Target: AAA family ATPase from Gammaproteobacteria, possibly a single domain: MKTRIYEIGVIDKLGNKHPVKFKEGLNVITGKSSTGKSALIEIFDYCFGSSENTIPKGVITISAAIYYVALAVNGQDMIIARDPNLNKKAFFRRVDKFDSNDIQPNYFESNYFRNLDEFKKHLTSFFLDIYVY

Starting binder: MEKYIYQAILLTPKGPEFVEIEAKNKEEVVKKAKELVKEYGASFVVFPNDRDSEVEYIDVESYDDE

Backbone model:
Amino acid sequence: MKTRIYEIGVIDKLGNKHPVKFKEGLNVITGKSSTGKSALIEIFDYCFGSSENTIPKGVITISAAIYYVALAVNGQDMIIARDPNLNKKAFFRRVDKFDSNDIQPNYFESNYFRNLDEFKKHLTSFFLDIYVY
Amino acid sequence: MEKYIYQAILLTPKGPEFVEIEAKNKEEVVKKAKELVKEYGASFVVFPNDRDSEVEYIDVESYDDE
């Protein structure tokens, strides 16, 4: 069953998309940016439902309207995201097959945003427990 | 020889895990990360040793599963 990250990205307030794309397996992040690399880790954490936005401000993230992660969890493709102006909610949307071209500003419709407790409970349900018996 | 702390996220079938990897260089961190990926699933790793503060970019080097 497929569990992987497709991309982590930002949609800025002008509507421009800034993805970092991953392949299956090991992805090693390099580059020459004081905030770019650590921003990916903080974007991931924020999109997984952290109550606090700790994303460092850099050239890309200073004007962010949406932070998102596209991923597969045990064979299910999904998009999770945060709107920094909606700090008590997170976006969750299942998809049959991830297509990066679908990620655009109007993709993040208000009816897919859930309160953080509901979001985390729903997201967690896609992961495996060690012992279910 | 100096050792560095590299940060990693492992997205596993049982959940995400945040891991720190102590390594001397890129070759050692890749070796250690491959073992973790083999055991747990997909990941990414951040290198602390970039020196040019005026450049805003991120490169991704990808390694196949074995």

All structures and binding effects described here are computed predictions, not measurements.

## Variant 1

Q: The starting binder is the first incumbent, the design to beat. What does T12S do in its first strand?

A: Predicted binding is about the same, so the incumbent stays. Threonine and serine both only graze target T3 and F127, which suggests that threonine's extra methyl contributes little.

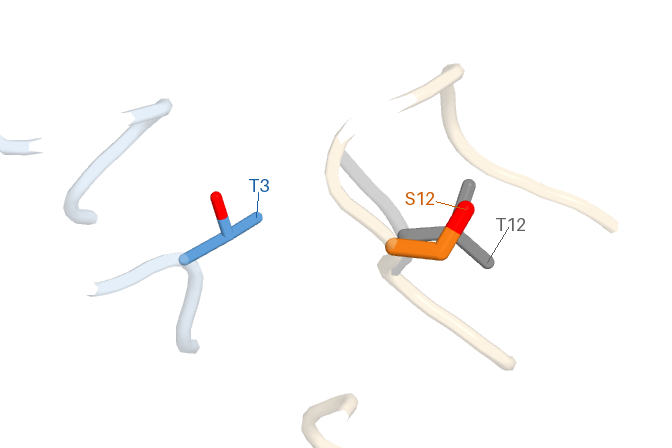
T12S near target T3, with the old side chain gray, the new one orange and target residues blue. In every panel, a dashed line is a polar contact in that particular model; the text follows the consensus of the predictions, so the two can differ.

## Variant 2

Q: What about F44A/E54K/I58L, in the binder's third strand and the following loop?

A: Predicted binding is stronger, and this becomes the incumbent. Binder F44 lay against target I5, I8, F22, N27, I29, L40 and I41. Alanine gives up that packing but takes over the backbone hydrogen bonds to target G25 and N27 from binder S43.

The strand seems to slip by one residue: binder V46 now pairs with target N27 and I29, while binder V45 faces target F22 and I29. Binder K54 brushes target K32–S34, and binder L58 keeps target V20 while trading G36 and L40 for I29. The new alignment may suit the target better, but no single mutation can be credited.

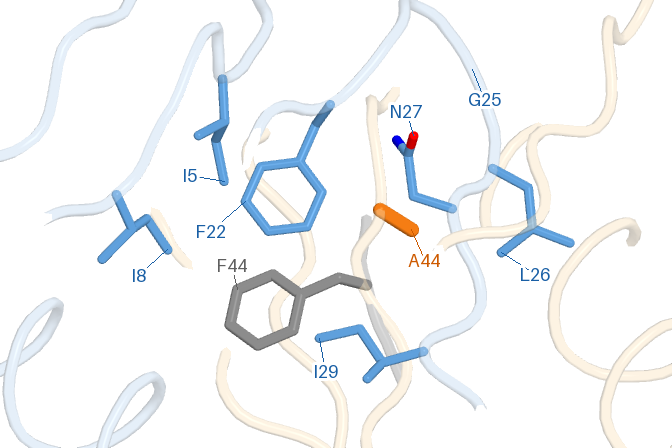
F44A with target I5, I8, F22, G25, L26, N27 and I29.

## Variant 3

Q: How does D50G, in that same loop, fare?

A: Predicted binding hardly changes, and the incumbent stands. The aspartate only skims target S33, and glycine makes no lasting contact, so there is apparently little to lose in this pose.

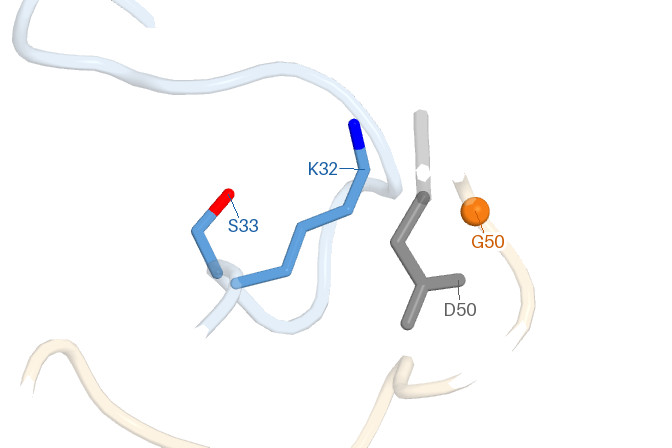
D50G beside target K32 and S33.

## Variant 4

Q: What happens with K14M, in the loop after the binder's first strand?

A: It is predicted to leave binding much as it is, and is not kept. Methionine rests on target L128 and I130 just as lysine does. The contact probably relies on the side chain's carbon atoms more than on its charge.

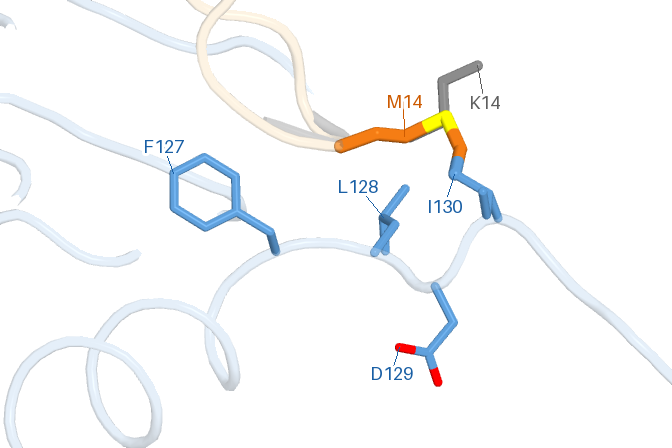
K14M with target F127, L128, D129 and I130.

## Variant 5

Q: What comes of F18S/K34R/V46M, in the binder's second strand, helix and third strand?

A: Predicted binding is far weaker, and the incumbent remains. Before, binder F18 covers target F44 and D45, binder K34 grazes target L26, and binder V46 pairs with the target's strand while touching V28. The variant cannot be placed reliably. Losing the aromatic ring or disturbing the pairing could each be responsible.

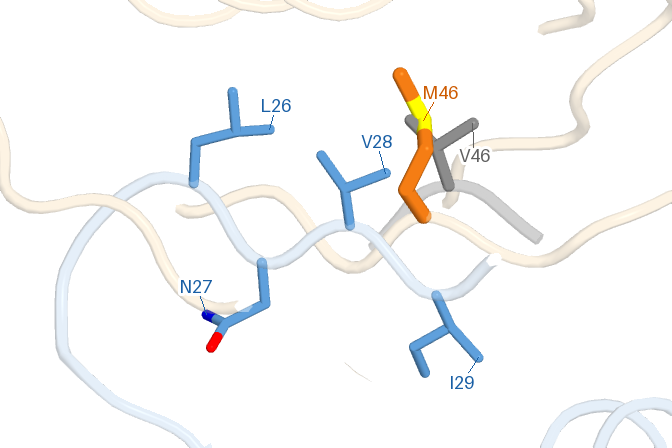
V46M with target L26, N27, V28 and I29.

## Variant 6

Q: And K14L/V46F/R51D, which changes two binder loops and the third strand?

A: The combination is predicted to impair binding and is dropped. Binder L14 keeps lysine's contacts, and binder D51 just reaches target K32, where arginine had no stable partner. Binder F46 retains the backbone pairing but loses valine's contact with target V28, and binder A44 loses a hydrogen bond to target N27. The ring may fit poorly, though its effect is not isolated.

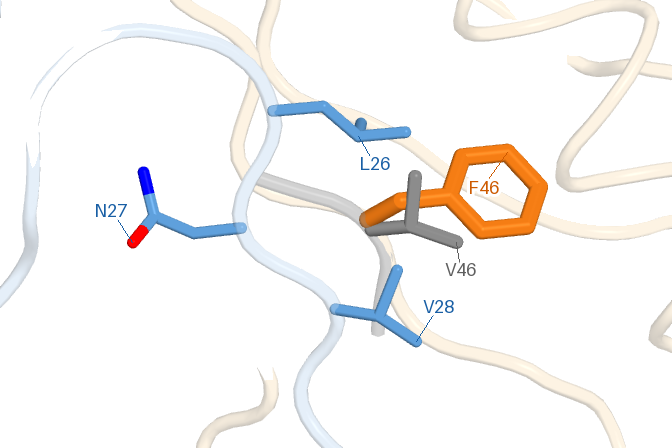
V46F next to target L26, N27 and V28.

## Variant 7

Q: What does V55K do in the binder's long loop?

A: Predicted binding stays level, so the incumbent holds. Valine only brushes target K32, whereas lysine pairs with it backbone to backbone. Binder P48 and D50 also engage target K37, and binder S53 bonds to target G31, while binder K14 leaves target L128. The contacts do not explain why these gains bring no benefit.

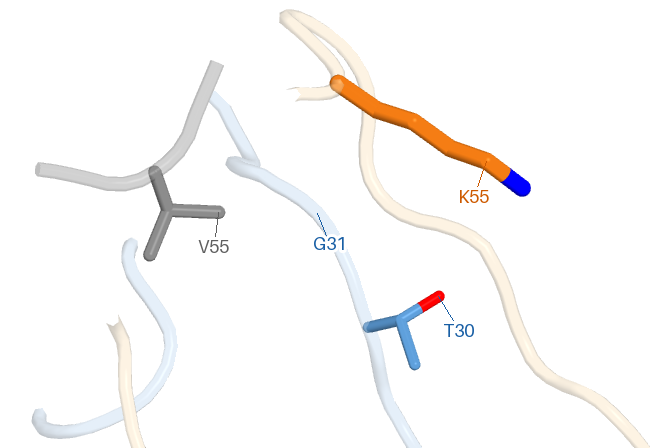
V55K near target T30 and G31, with the old binder laid onto the new pose.

## Variant 8

Q: How does S43A/V45A/L58Y, in the binder's third strand and long loop, compare?

A: It is predicted to weaken binding and is set aside. Binder A43 still touches target R4, but exchanges serine's hydrogen bond to target G25 for a backbone bond to T3. Binder A45 barely reaches target F22 and I29, which valine packs against. Binder Y58 adds contact with target L40 and a hydrogen bond to the backbone of A39. These gains may not offset the looser packing at position 45.

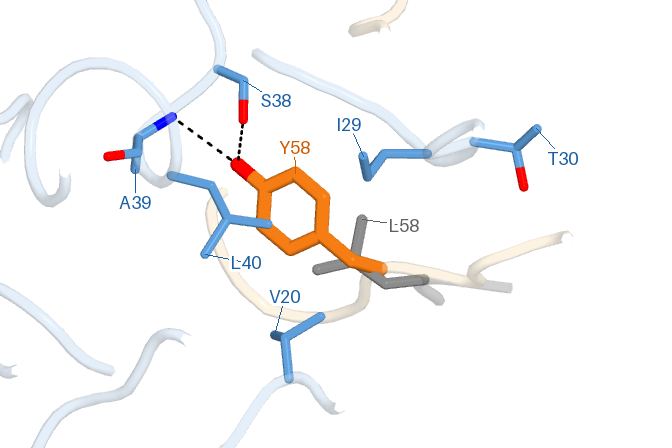
L58Y with target V20, I29, T30, S38, A39 and L40.

## Variant 9

Q: What is the effect of V46D alone, in the binder's third strand?

A: Predicted binding is much weaker, and the incumbent is unchanged. Valine bonds through its backbone to target N27 and I29 and lies against V28; with aspartate, no dependable pose emerges. Aspartate is a poor strand former, and its charge is likely costly beside this nonpolar surface.

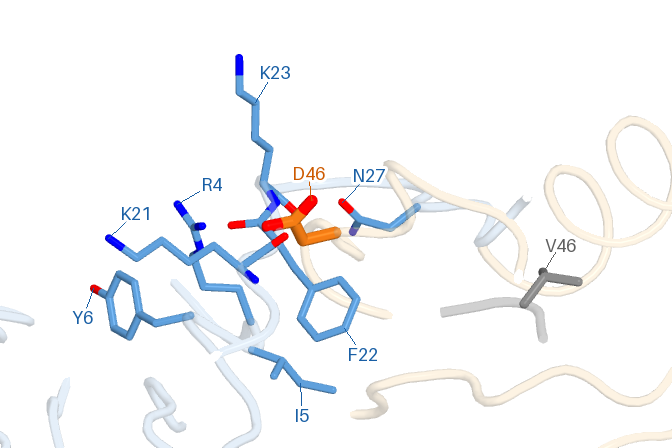
V46D laid onto the earlier design's pose, with target R4, I5, Y6, K21, F22, K23 and N27.

## Variant 10

Q: What follows from V30L/V45G/K54I, in the binder's helix, third strand and long loop?

A: This set is predicted to impair binding severely and is discarded. Binder L30, like valine, skims target L26 and V28. Binder G45 loses the packing on target F22 and I29, and binder I54 settles on target L40, away from K32–S34. The pose shifts, and binder A44 loses hydrogen bonds to target G25 and N27. Glycine's flexibility and missing side chain plausibly loosen the strand.

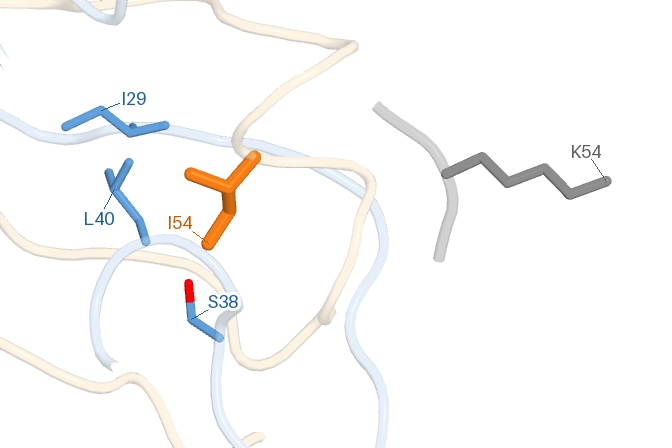
K54I with target I29, S38 and L40, the old binder laid onto the new pose.

## Variant 11

Q: What about V45L/V46I/E61K, in the binder's third and fourth strands?

A: Predicted binding is weaker, so the incumbent stays. Binder L45 adds target I5 and N27 to valine's contacts, binder I46 adds target L26, and binder K61 keeps glutamate's backbone pairing with target V28. The contacts alone do not account for the decline, though larger side chains may crowd the paired strands.

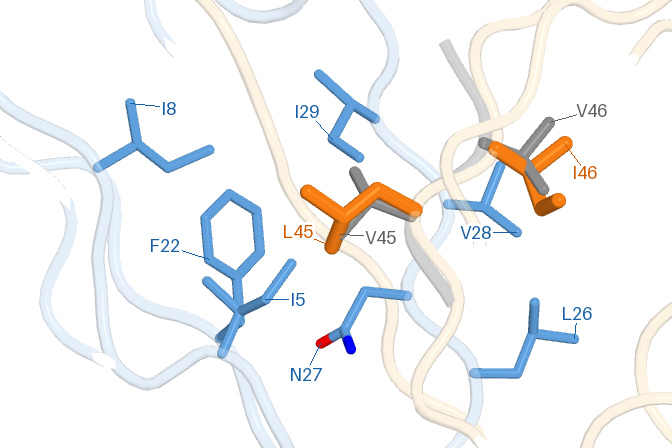
V45L and V46I with target I5, I8, F22, L26, N27, V28 and I29.

## Variant 12

Q: What does P48S do, just past the binder's third strand?

A: It is predicted to strengthen binding, and the variant becomes the incumbent. Proline merely rests on target I29. Serine forms hydrogen bonds to the backbone of target I29 and to target K37, using both its own backbone and its hydroxyl. Proline has no backbone NH to donate, so the change probably lets the strand pairing run further.

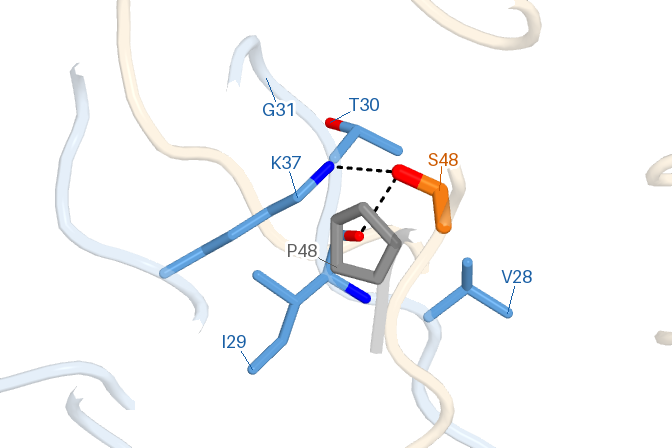
P48S with target V28, I29, T30, G31 and K37.

## Variant 13

Q: How does V46I fare alone in the new incumbent's third strand?

A: Predicted binding is far weaker, and valine stays. Isoleucine keeps the backbone pairing with target N27 and I29 and adds packing on L26 and V28. However, salt bridges from binder D50 to target K37 and from binder E56 to target K32 disappear. Even one extra carbon may alter how the binder sits.

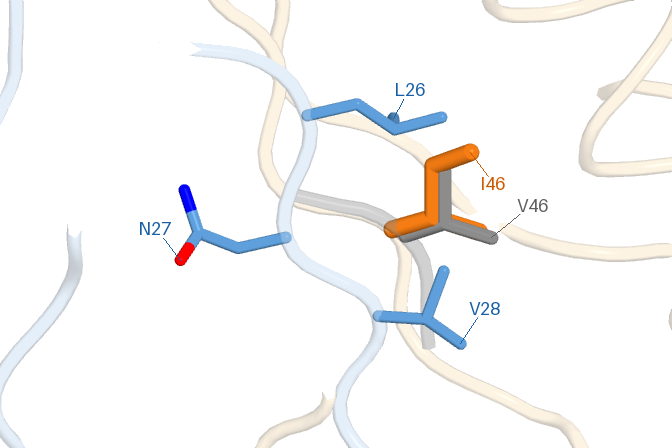
V46I beside target L26, N27 and V28.

## Variant 14

Q: What happens with K26H/V30M/V55F, in the binder's helix and long loop?

A: Together they are predicted to weaken binding sharply, and none is kept. Binder H26 grazes target V28 but no longer T30, binder M30 reaches target V28 as well as L26, and binder F55 preserves the backbone bond to target K32. Binder D50 loses its hydrogen bonds to target S33, and binder E56 its salt bridge to target K32. The added bulk may unsettle these polar links.

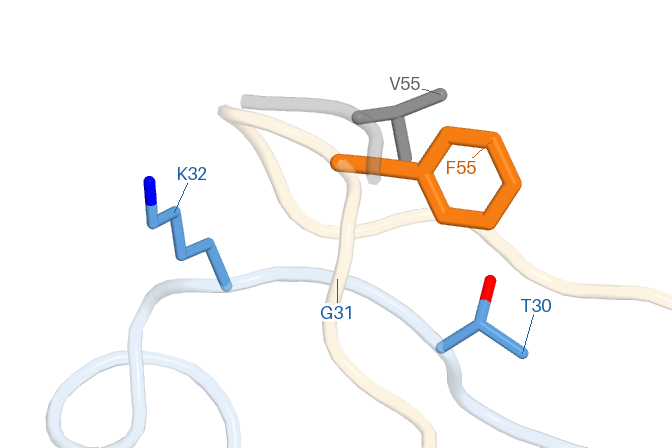
V55F with target T30, G31 and K32.

## Variant 15

Q: What does D59E do in the binder's fourth strand?

A: Predicted binding is essentially unchanged, and the incumbent remains. Glutamate keeps the backbone pairing with target T30, though another hydrogen bond to that residue is lost. The main chain seems to matter more here than the length of the acid.

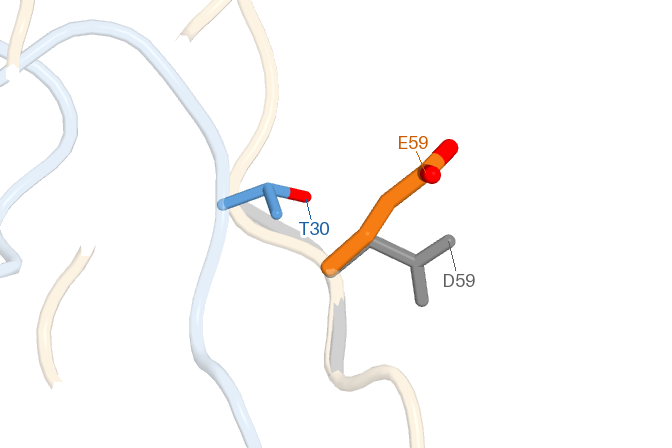
D59E beside target T30.

## Variant 16

Q: How does Q7K/V45N/S53N, in the binder's first strand, third strand and long loop, compare?

A: It is predicted to impair binding greatly and is not adopted. Binder K7 touches target I41, as glutamine does. Binder N45 keeps target F22 and hydrogen bonds to N27, but loses I29. Binder N53 moves to target T30, giving up serine's hydrogen bond to G31. A polar amide in a nonpolar site and the lost loop bond could both contribute.

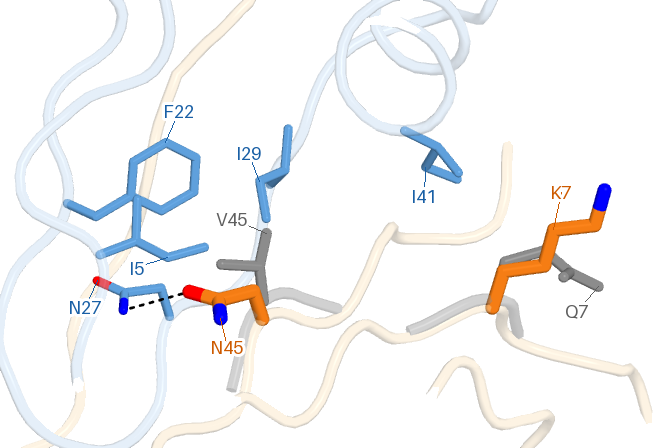
V45N and Q7K with target I5, F22, N27, I29 and I41.

## What the target wants

The best design is variant 12, carrying F44A/P48S/E54K/I58L. Its predicted binding is far stronger than the starting binder's, and its interface is modelled with confidence.

Final binder: MEKYIYQAILLTPKGPEFVEIEAKNKEEVVKKAKELVKEYGASAVVFSNDRDSKVEYLDVESYDDE

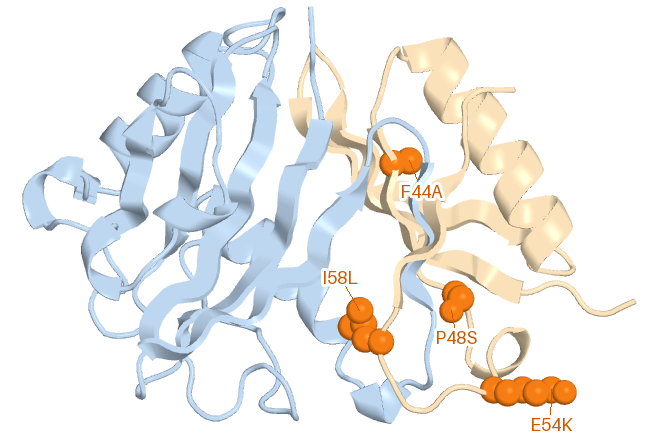
The final complex, with the target pale blue, the binder pale orange and side chains that differ from the start as orange spheres.

The predictions favor backbone pairing along target G25–K32, made by binder A44, V46, S48, V55, D59, E61 and Y63. Position 48 does better with serine, which can donate hydrogen bonds, than with proline. Position 46 favors valine: aspartate and isoleucine each sharply weaken predicted binding on their own. Valine also looks best at 45, against target F22 and I29, although its replacements, like the small alanine at 44, appear only alongside other mutations.

Nonpolar side chains cover the rest of the modelled site: binder I9, P16 and F18 around target F44, binder L11 on target I5, L71 and F127, and binder F47 and L58 near target I29. In the long loop, the final model pairs binder D50 and E56 with target K37 and K32, and binder S53 with target G31. Binder positions 12, 14 and 59 tolerate the single changes tried.

The predictions argue against extra bulk or charge at 46, and more tentatively against shrinking, enlarging or adding polarity at 45. They also disfavor gaining packing at the cost of the loop's polar bonds.